The target was a DUF3168 domain-containing protein from Bacillaceae, possibly a single domain of it, and the starting design was a 76-residue minibinder. All structures and binding effects described here were predicted computationally, and none was measured.

Target sequence: MSLSVKTVYDLLMNDQELGNLMNKDMIFSINVPEDFQKVENAPIICITQISDFQSRFVSNKAFSSEISVQITVWAADLAKIDQFKTRLDTLMGENNWSQYTGMLDRDPTIDLFMLARRYRTTEILNDLSLLKHE

Starting design: SPEREARLAQLKREFAFSSDLQRRVLRAIAAAEAGEKAGEPDDPFASRNLSLEDLRIALSIIDEDLRDLRRAIREQ

Modelled complex:
Amino acid sequence: MSLSVKTVYDLLMNDQELGNLMNKDMIFSINVPEDFQKVENAPIICITQISDFQSRFVSNKAFSSEISVQITVWAADLAKIDQFKTRLDTLMGENNWSQYTGMLDRDPTIDLFMLARRYRTTEILNDLSLLKHE
Amino acid sequence: SPEREARLAQLKREFAFSSDLQRRVLRAIAAAEAGEKAGEPDDPFASRNLSLEDLRIALSIIDEDLRDLRRAIREQ
């Protein structure tokens, strides 16, 4: 489990408003275990890391990297999906994770709507041994 | 860079997906307003259990997604 996924997982687990919207036992990292992939367990959340991470360099002094996560919500109705969209964007934005893309879909195997929201943050890397001249 | 080109390609695929979904939801809204059913068997948002209110919520989310994707593509 990546540090970014664990950080976001802890953020969601500590949020009381999410606890009012769902059973927090249905928040997973990396994947949803097969036994929980059922309409009766919705709403379900899964947090994944996005592989589009990129490092940046600034003149041998410091550089930054972008870290992205996806939060996927499965829910039975679109009003609930909209509540999760609003709460997740607010919670993530308050913690310096900027929403940048999203997708609404219908899960192909489970009779649930699927909302994917992608968030990114920038970290400044302070270890100069990581700087490279190209 | 290959990584930047892969990100751009993925964003364009997501834009195409959400654009197609927008068109389907708009058609479903128009049919519902006319008292008709959208007839496509593979339409994920055709008038199954979705009210006009639900379709408008979906459209609002999709429109935001398209705006965000346009911006993300432009910023590559």

The binder lay across the target's strands and a neighbouring helix. From its first helix, Arg7 met target Asp52 and Gln54, while Glu14 and Phe17 flanked target Met103. Loop residues Phe45 and Leu50 rested against target Phe113. The second helix placed Ile57, Ile61 and Ile62 along the surface around target Leu78 and Leu104, followed by the acidic Glu64, Asp65 and Glu75, which paired with basic target residues.

Each variant was compared with the reference, the best design up to that point. Mutations always refer to the binder.

## Variant 1

Ile57Phe and Glu64Leu were made together. Ile57 had rested on target Leu78, Ala79 and Asp82, and Glu64 had formed salt bridges with target Lys85 and Arg117. The variant scored far below the reference and could not be placed reliably. Crowding by the ring or loss of the charge pairing may have been responsible.

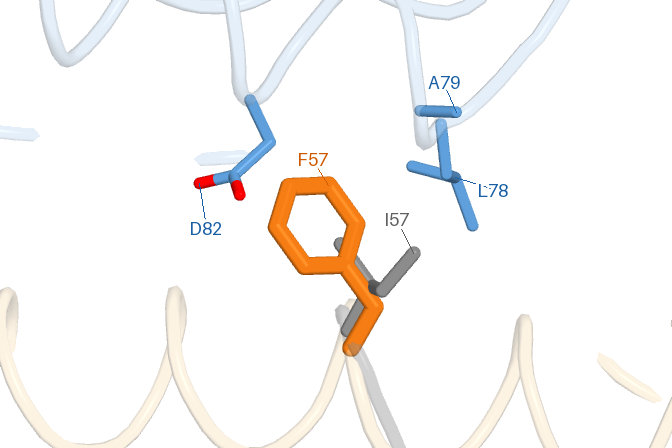
Ile57Phe overlaid on the earlier pose near target Leu78, Ala79 and Asp82, with the old side chain gray, the new one orange and target residues blue. Here and below, any dashes link polar atoms that lie close in one sampled model; some don't hold up in repeat predictions, and the text doesn't count them.

## Variant 2

This variant combined Glu3Gln, Ile61Val and Glu64Val. Glu3 had grazed target Phe53, Ile61 had lain against target Lys85 and Leu104, and Glu64 had paired with target Lys85 and Arg117. A large predicted loss followed, with no dependable pose. Shortening residue 61 and removing the acid at 64 were both plausible causes.

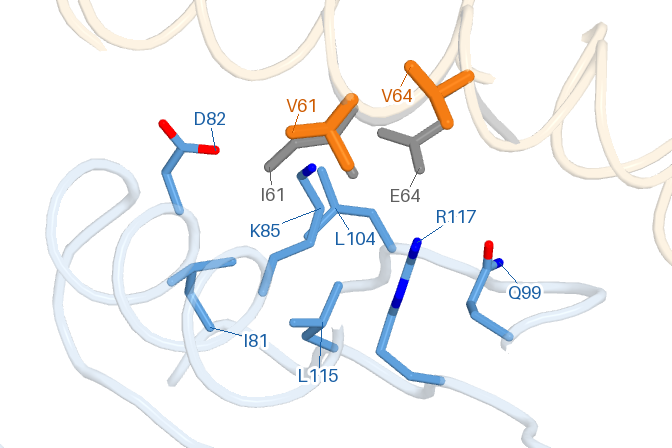
Ile61Val and Glu64Val overlaid on the earlier pose, near target Lys85, Leu104 and Arg117.

## Variant 3

Phe45Tyr added a hydroxyl to the loop ring that contacted target Leu104 and Phe113. The variant was predicted to bind more tightly and became the reference. Tyr45 kept Phe113 but left Leu104, while binder Asp68 gained contact with target Tyr100. A small shift in seating may have helped, although the contacts gave no clear explanation.

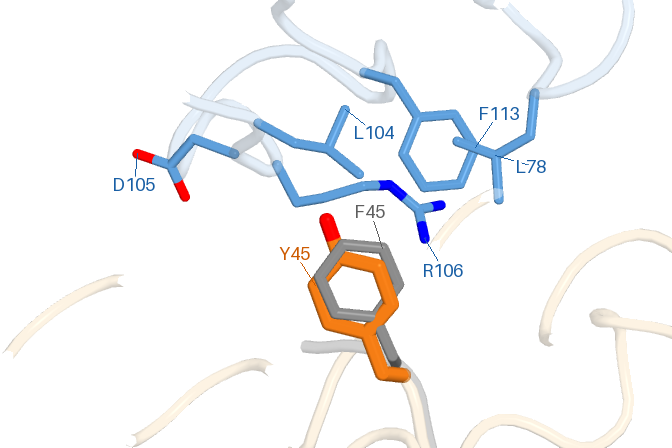
Phe45Tyr with target Leu104, Asp105 and Phe113.

## Variant 4

Leu11Val shortened a first-helix residue that only brushed target Thr101. It scored far below the reference, and its pose was uncertain. So marginal a contact did not explain the loss. Valine, which favors helices less than leucine does, may have disturbed the binder's own fold.

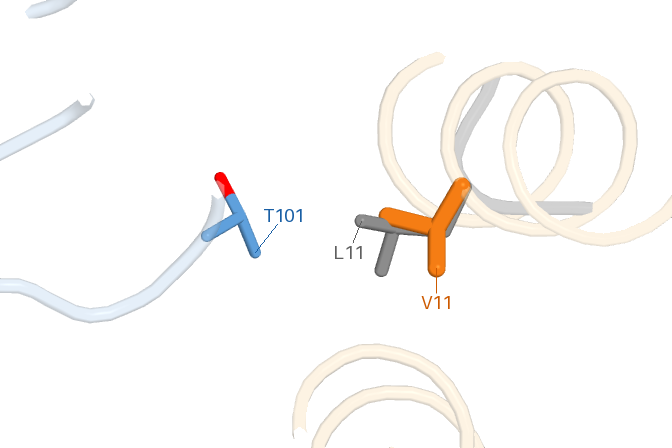
Leu11Val overlaid on the earlier pose, beside target Thr101.

## Variant 5

Glu14Asp was paired with Ala58Val. Glu14 had lain against target Met103 and formed a salt bridge with target Arg118, whereas Ala58 only skimmed target Leu78 and Leu104. Predicted binding was much weaker, and no reliable complex emerged. The shorter acid may have fallen short of Arg118, or valine may have crowded the interface.

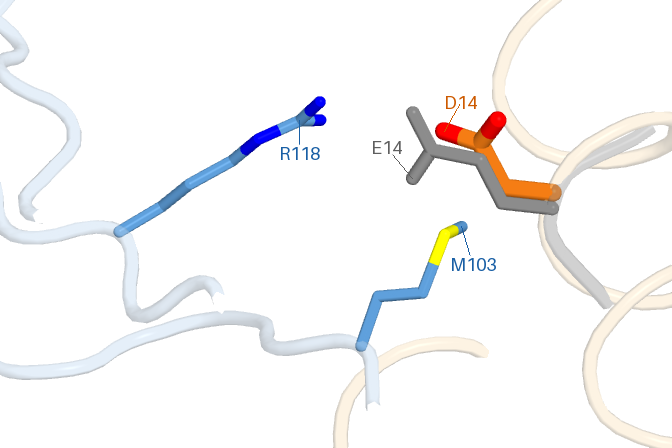
Glu14Asp overlaid on the earlier pose, with target Met103 and Arg118.

## Variant 6

Ile61Val and Ala72Trp altered the second helix, where Ile61 contacted target Lys85 and Leu104 and Ala72 grazed target Thr101. The result was a large predicted loss without a trustworthy pose. Valine could have left a gap and tryptophan could have clashed, but their effects were not separated.

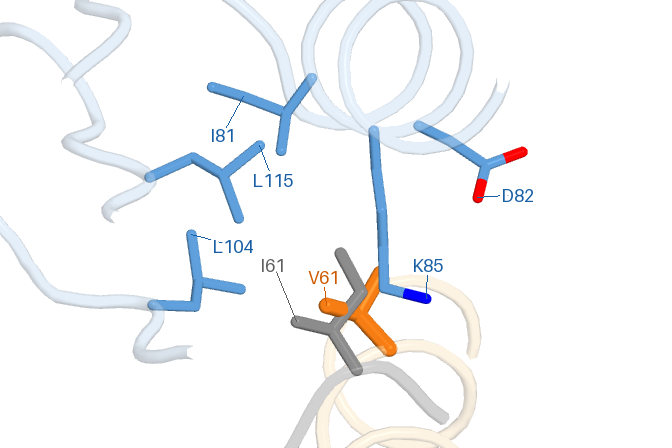
Ile61Val among target Ile81, Lys85, Leu104 and Leu115.

## Variant 7

Ile62Ala and Glu75Arg changed a residue resting on target Leu104 and one that by now only marginally reached target Arg120. The variant fell far below the reference and could not be positioned with confidence. Lost nonpolar contact or repulsion between the arginines might account for this.

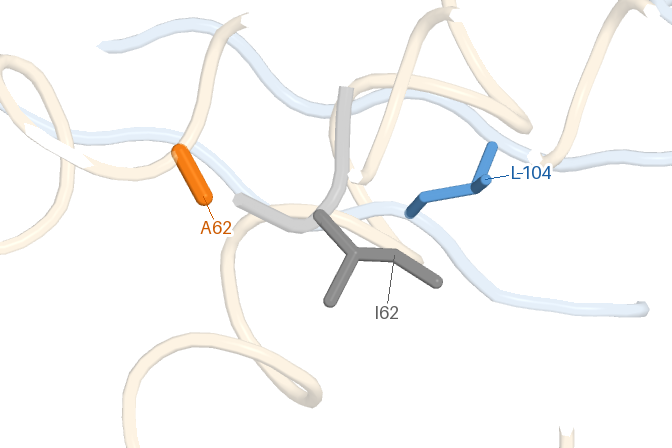
Ile62Ala overlaid on the earlier pose, next to target Leu104.

## Variant 8

Leu50Ile, Glu64Asp and Asp68Ile were introduced together. Leu50 had contacted target Phe113, Glu64 had paired with target Lys85 and Arg117, and Asp68 had hydrogen-bonded to target Gln99 while touching Tyr100. Predicted binding was essentially unchanged, and the reference stood.

Asp64 kept both salt bridges, suggesting that a shorter acid could serve there. Ile68 traded the hydrogen bond for packing against target Gln99, Tyr100 and Thr101, while Ile50 only brushed target Leu78 and Phe113. Gains and losses may have cancelled.

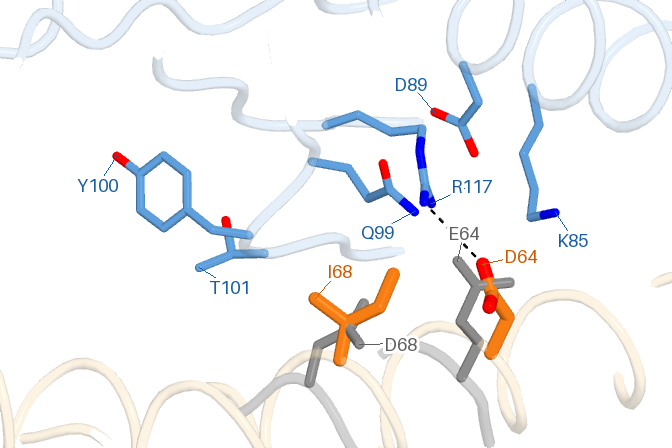
Glu64Asp and Asp68Ile with target Lys85, Gln99, Tyr100, Thr101 and Arg117.

## Variant 9

Leu11Phe enlarged the residue that lightly touched target Thr101. The variant was predicted to bind far more weakly. Phe11 reached target Tyr100, binder Asp68 lost its contact with that residue, and binder Arg48 met target Phe113. With both a smaller and a larger replacement scoring poorly, leucine's shape probably mattered for how the binder's helices sat.

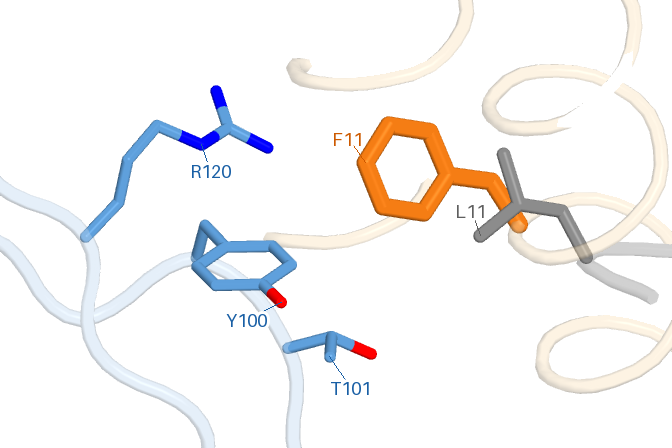
Leu11Phe near target Tyr100, Thr101 and Arg120.

## Variant 10

Glu14Asp was combined with Pro44Ser. Glu14 had engaged target Met103 and Arg118, and Pro44 had rested against target Arg106. This variant scored below the reference. Asp14 retained Met103 but lost the salt bridge, and Ser44 scarcely reached Arg106. A shortened acid and a more flexible loop could each have contributed.

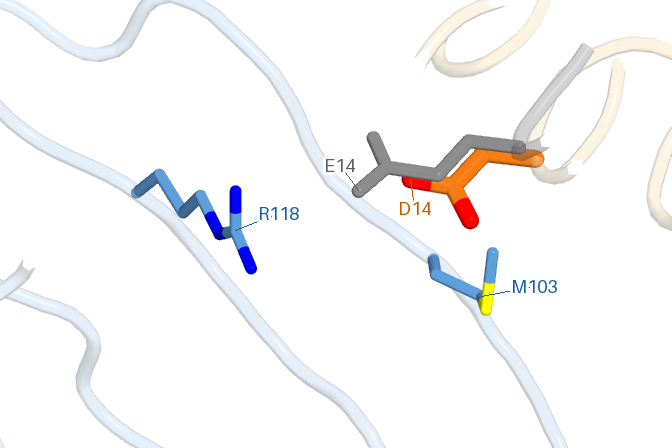
Glu14Asp with target Met103 and Arg118.

## Variant 11

Asp54Ile replaced an early second-helix residue that had minimal contact with target Leu78. The predicted loss was large, and the pose was unreliable. The contacts offered no explanation, although aspartate often stabilizes the beginning of a helix in a way that isoleucine cannot.

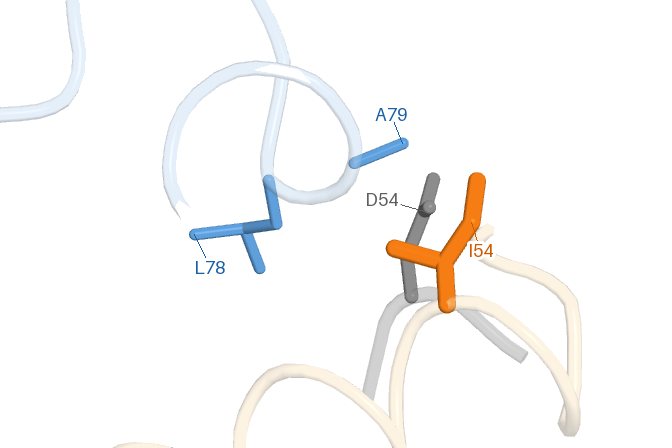
Asp54Ile beside target Leu78 and Ala79.

## Variant 12

Phe17Ile, Ile61Lys and Leu69Tyr changed residues that contacted, respectively, target Met103 and Asp105, Lys85 and Leu104, and Thr101. The variant scored far below the reference, with no credible placement. Lysine would have brought positive charge to a partly nonpolar site beside target Lys85, but the other mutations could also have spoiled the fit.

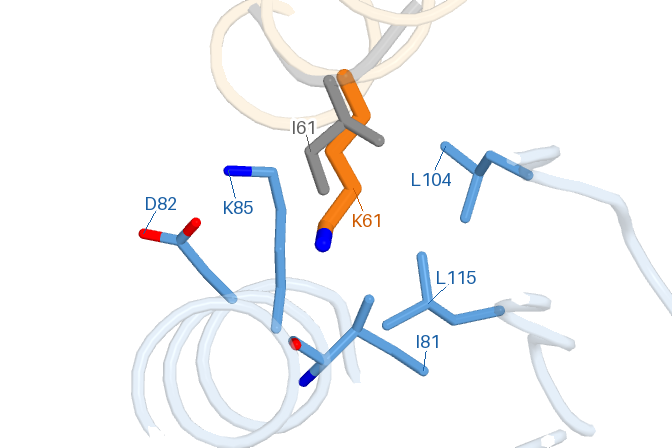
Ile61Lys overlaid on the earlier pose, near target Asp82, Lys85 and Leu104.

## Variant 13

Ala38Glu and Asp65Asn were made together. Ala38, in the loop, had no persistent target contact, while Asp65 lay against target Gly102 and formed a salt bridge with Arg117. A predicted gain made this the new reference.

Asn65 hydrogen-bonded to target Arg117 and contacted both Gly102 and Met103, and binder Tyr45 gained a hydrogen bond to the backbone of target Asp105. A neutral amide may have been easier to bury against the strand than an acid. Glu38 stayed clear of the target, but an indirect contribution could not be excluded.

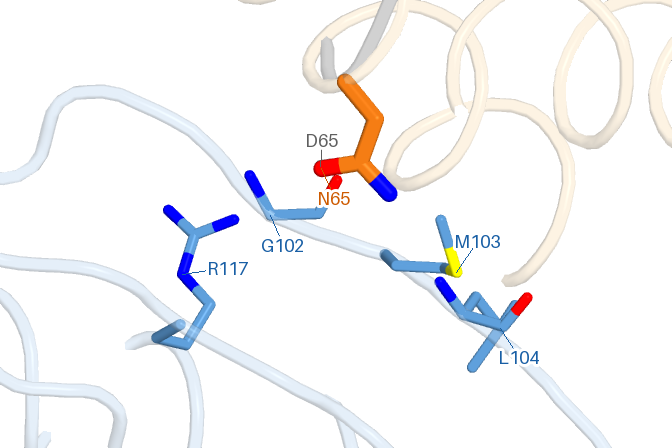
Asp65Asn with target Gly102, Met103, Leu104 and Arg117.

## Variant 14

Gln10Arg altered a first-helix residue with no lasting target contact. The variant scored level with the reference and was not retained. Arg10 sat near the similarly charged target Arg118 and found no acidic partner, apparently at little net cost.

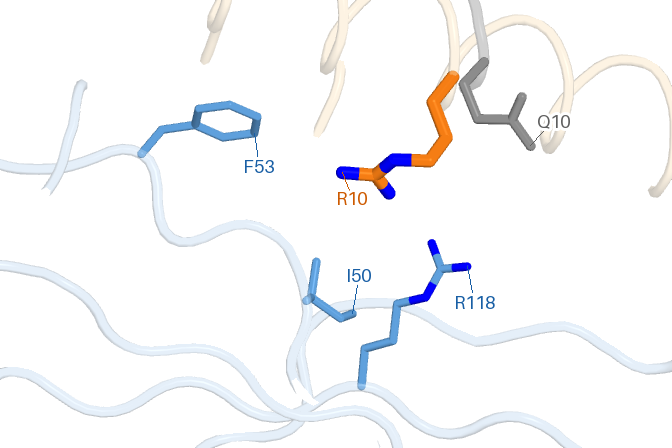
Gln10Arg near target Ile50, Phe53 and Arg118.

## Variant 15

Ser1Gly changed the binder's first residue, which did not engage the target. No appreciable change in binding was predicted, and the reference was kept. Gly1 likewise stayed off the interface. The hydrogen bond from binder Tyr45 to target Asp105 disappeared, suggesting that it contributed little.

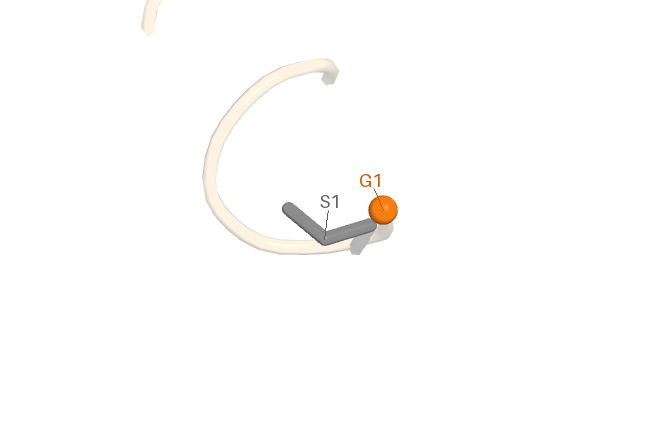
Ser1Gly, with no target residue close enough to be drawn.

## Variant 16

Leu50Lys accompanied Glu64Tyr. Leu50 had been resting on target Leu78 and Phe113, and Glu64 held its salt bridges to target Lys85 and Arg117. The pair produced a large predicted loss.

Lys50 kept only Phe113. Tyr64 lay against target Arg117 and hydrogen-bonded to target Gln99, which lost its bond to binder Asp68. New packing by binder Pro44, Ala58 and Ile61 evidently did not compensate. Every variant lacking an acid at 64 scored far below its reference, pointing to the salt bridges, although each carried other mutations.

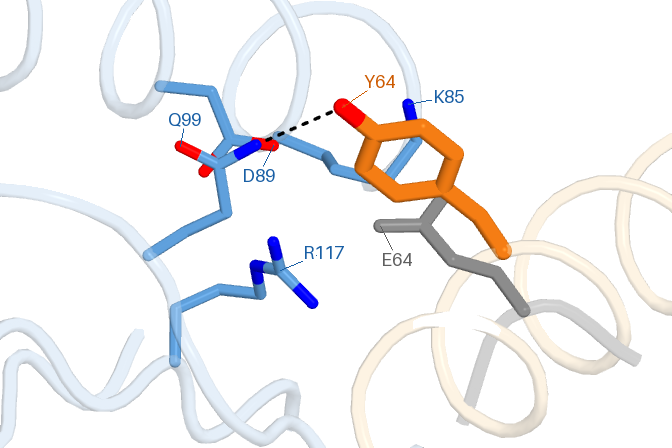
Glu64Tyr with target Lys85, Asp89, Gln99 and Arg117.

## Variant 17

This variant carried Gln10Arg, Tyr45Phe and Ala46Ser. Gln10 and Ala46 had no regular target contacts, while Tyr45 touched target Phe113 and hydrogen-bonded to the backbone of target Asp105. It scored above the reference and replaced it.

Phe45 contacted target Leu104, Asp105 and Phe113, and Ser46 remained off the interface. Arg10, though still near target Arg118, now formed a salt bridge with target Asp52. Since Gln10Arg alone had been neutral and tyrosine had earlier outscored phenylalanine, the gain probably depended on context and could not be assigned to one mutation.

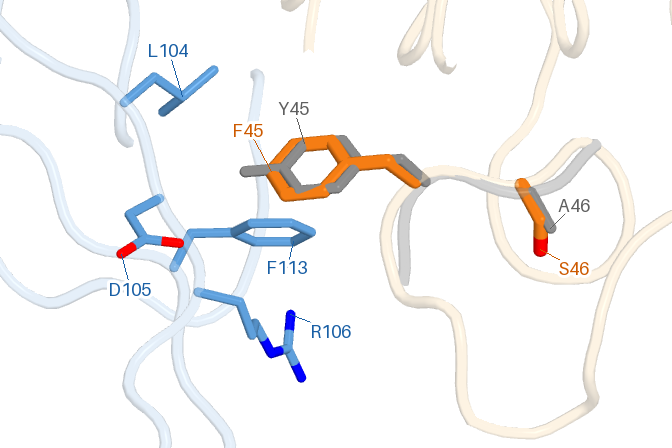
Tyr45Phe and Ala46Ser with target Leu104, Asp105, Arg106 and Phe113.

## Variant 18

Glu14Asn shortened and neutralized the residue that engaged target Met103 and Arg118. Much weaker binding was predicted. Asn14 still touched Met103, but its salt bridge was gone, as was that between binder Arg10 and target Asp52. Together with the aspartate variants, this suggested that position 14 needed both the charge and the reach of glutamate.

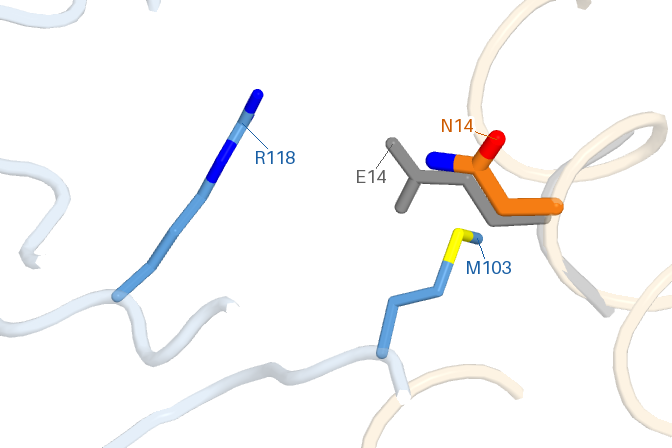
Glu14Asn with target Met103 and Arg118.

## Variant 19

Phe45Leu replaced the ring lying against target Leu104, Asp105 and Phe113. The variant scored below the reference. Leu45 made only glancing contact with Phe113, so the site appeared to need the broad aromatic surface that phenylalanine and tyrosine share.

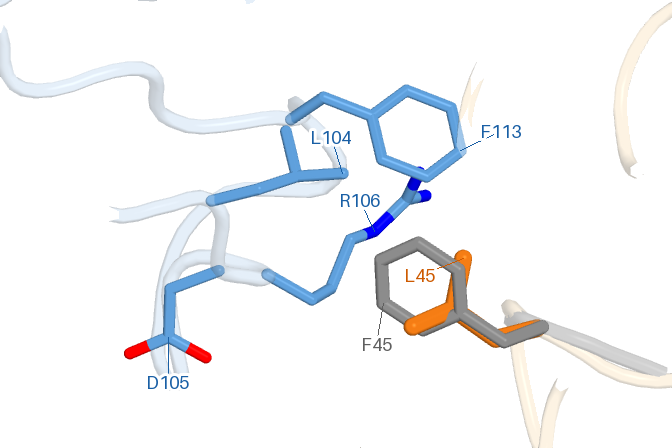
Phe45Leu with target Leu104, Asp105, Arg106 and Phe113.

## Final design and target preferences

Variant 17 was the best design overall. It scored far above the start, with a confidently predicted interface, and differed from it by Gln10Arg, Ala38Glu, Ala46Ser and Asp65Asn.

Final design: SPEREARLARLKREFAFSSDLQRRVLRAIAAAEAGEKEGEPDDPFSSRNLSLEDLRIALSIIDENLRDLRRAIREQ

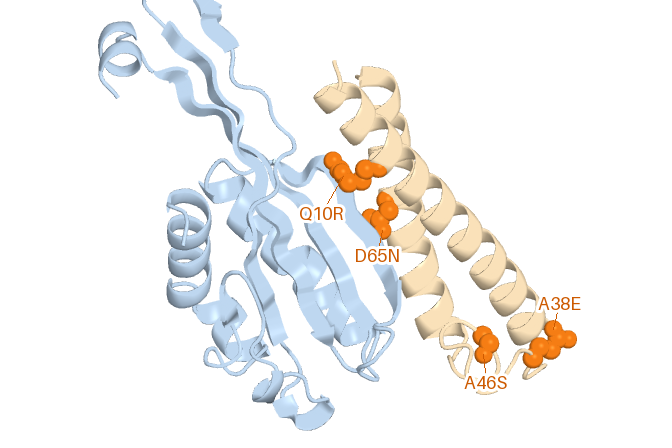
The final complex, with the target pale blue, the binder pale orange and side chains that differ from the start as orange spheres.

The predictions favored nonpolar coverage of target Leu78, Leu104 and Phe113, with an aromatic ring at binder position 45. Binder Leu50, Ile57, Ile61 and Ile62 completed this surface, and Phe17 and Leu69 covered target Met103 and Thr101, although these residues were only changed alongside others.

Around that surface, the predictions favored glutamate at binder position 14 to reach target Arg118, and an acid at 64, either glutamate or aspartate, for target Lys85 and Arg117. Asparagine at 65 and arginine at 10 each belonged to an improved combination, without evidence that either helped alone.

The changes to avoid were shortening or neutralizing binder Glu14, removing the ring at 45 and, on less direct evidence, removing the acid at 64 or altering Ile61. The predictions also favored keeping binder Leu11 and Asp54, whose replacement brought large losses even though they hardly contacted the target.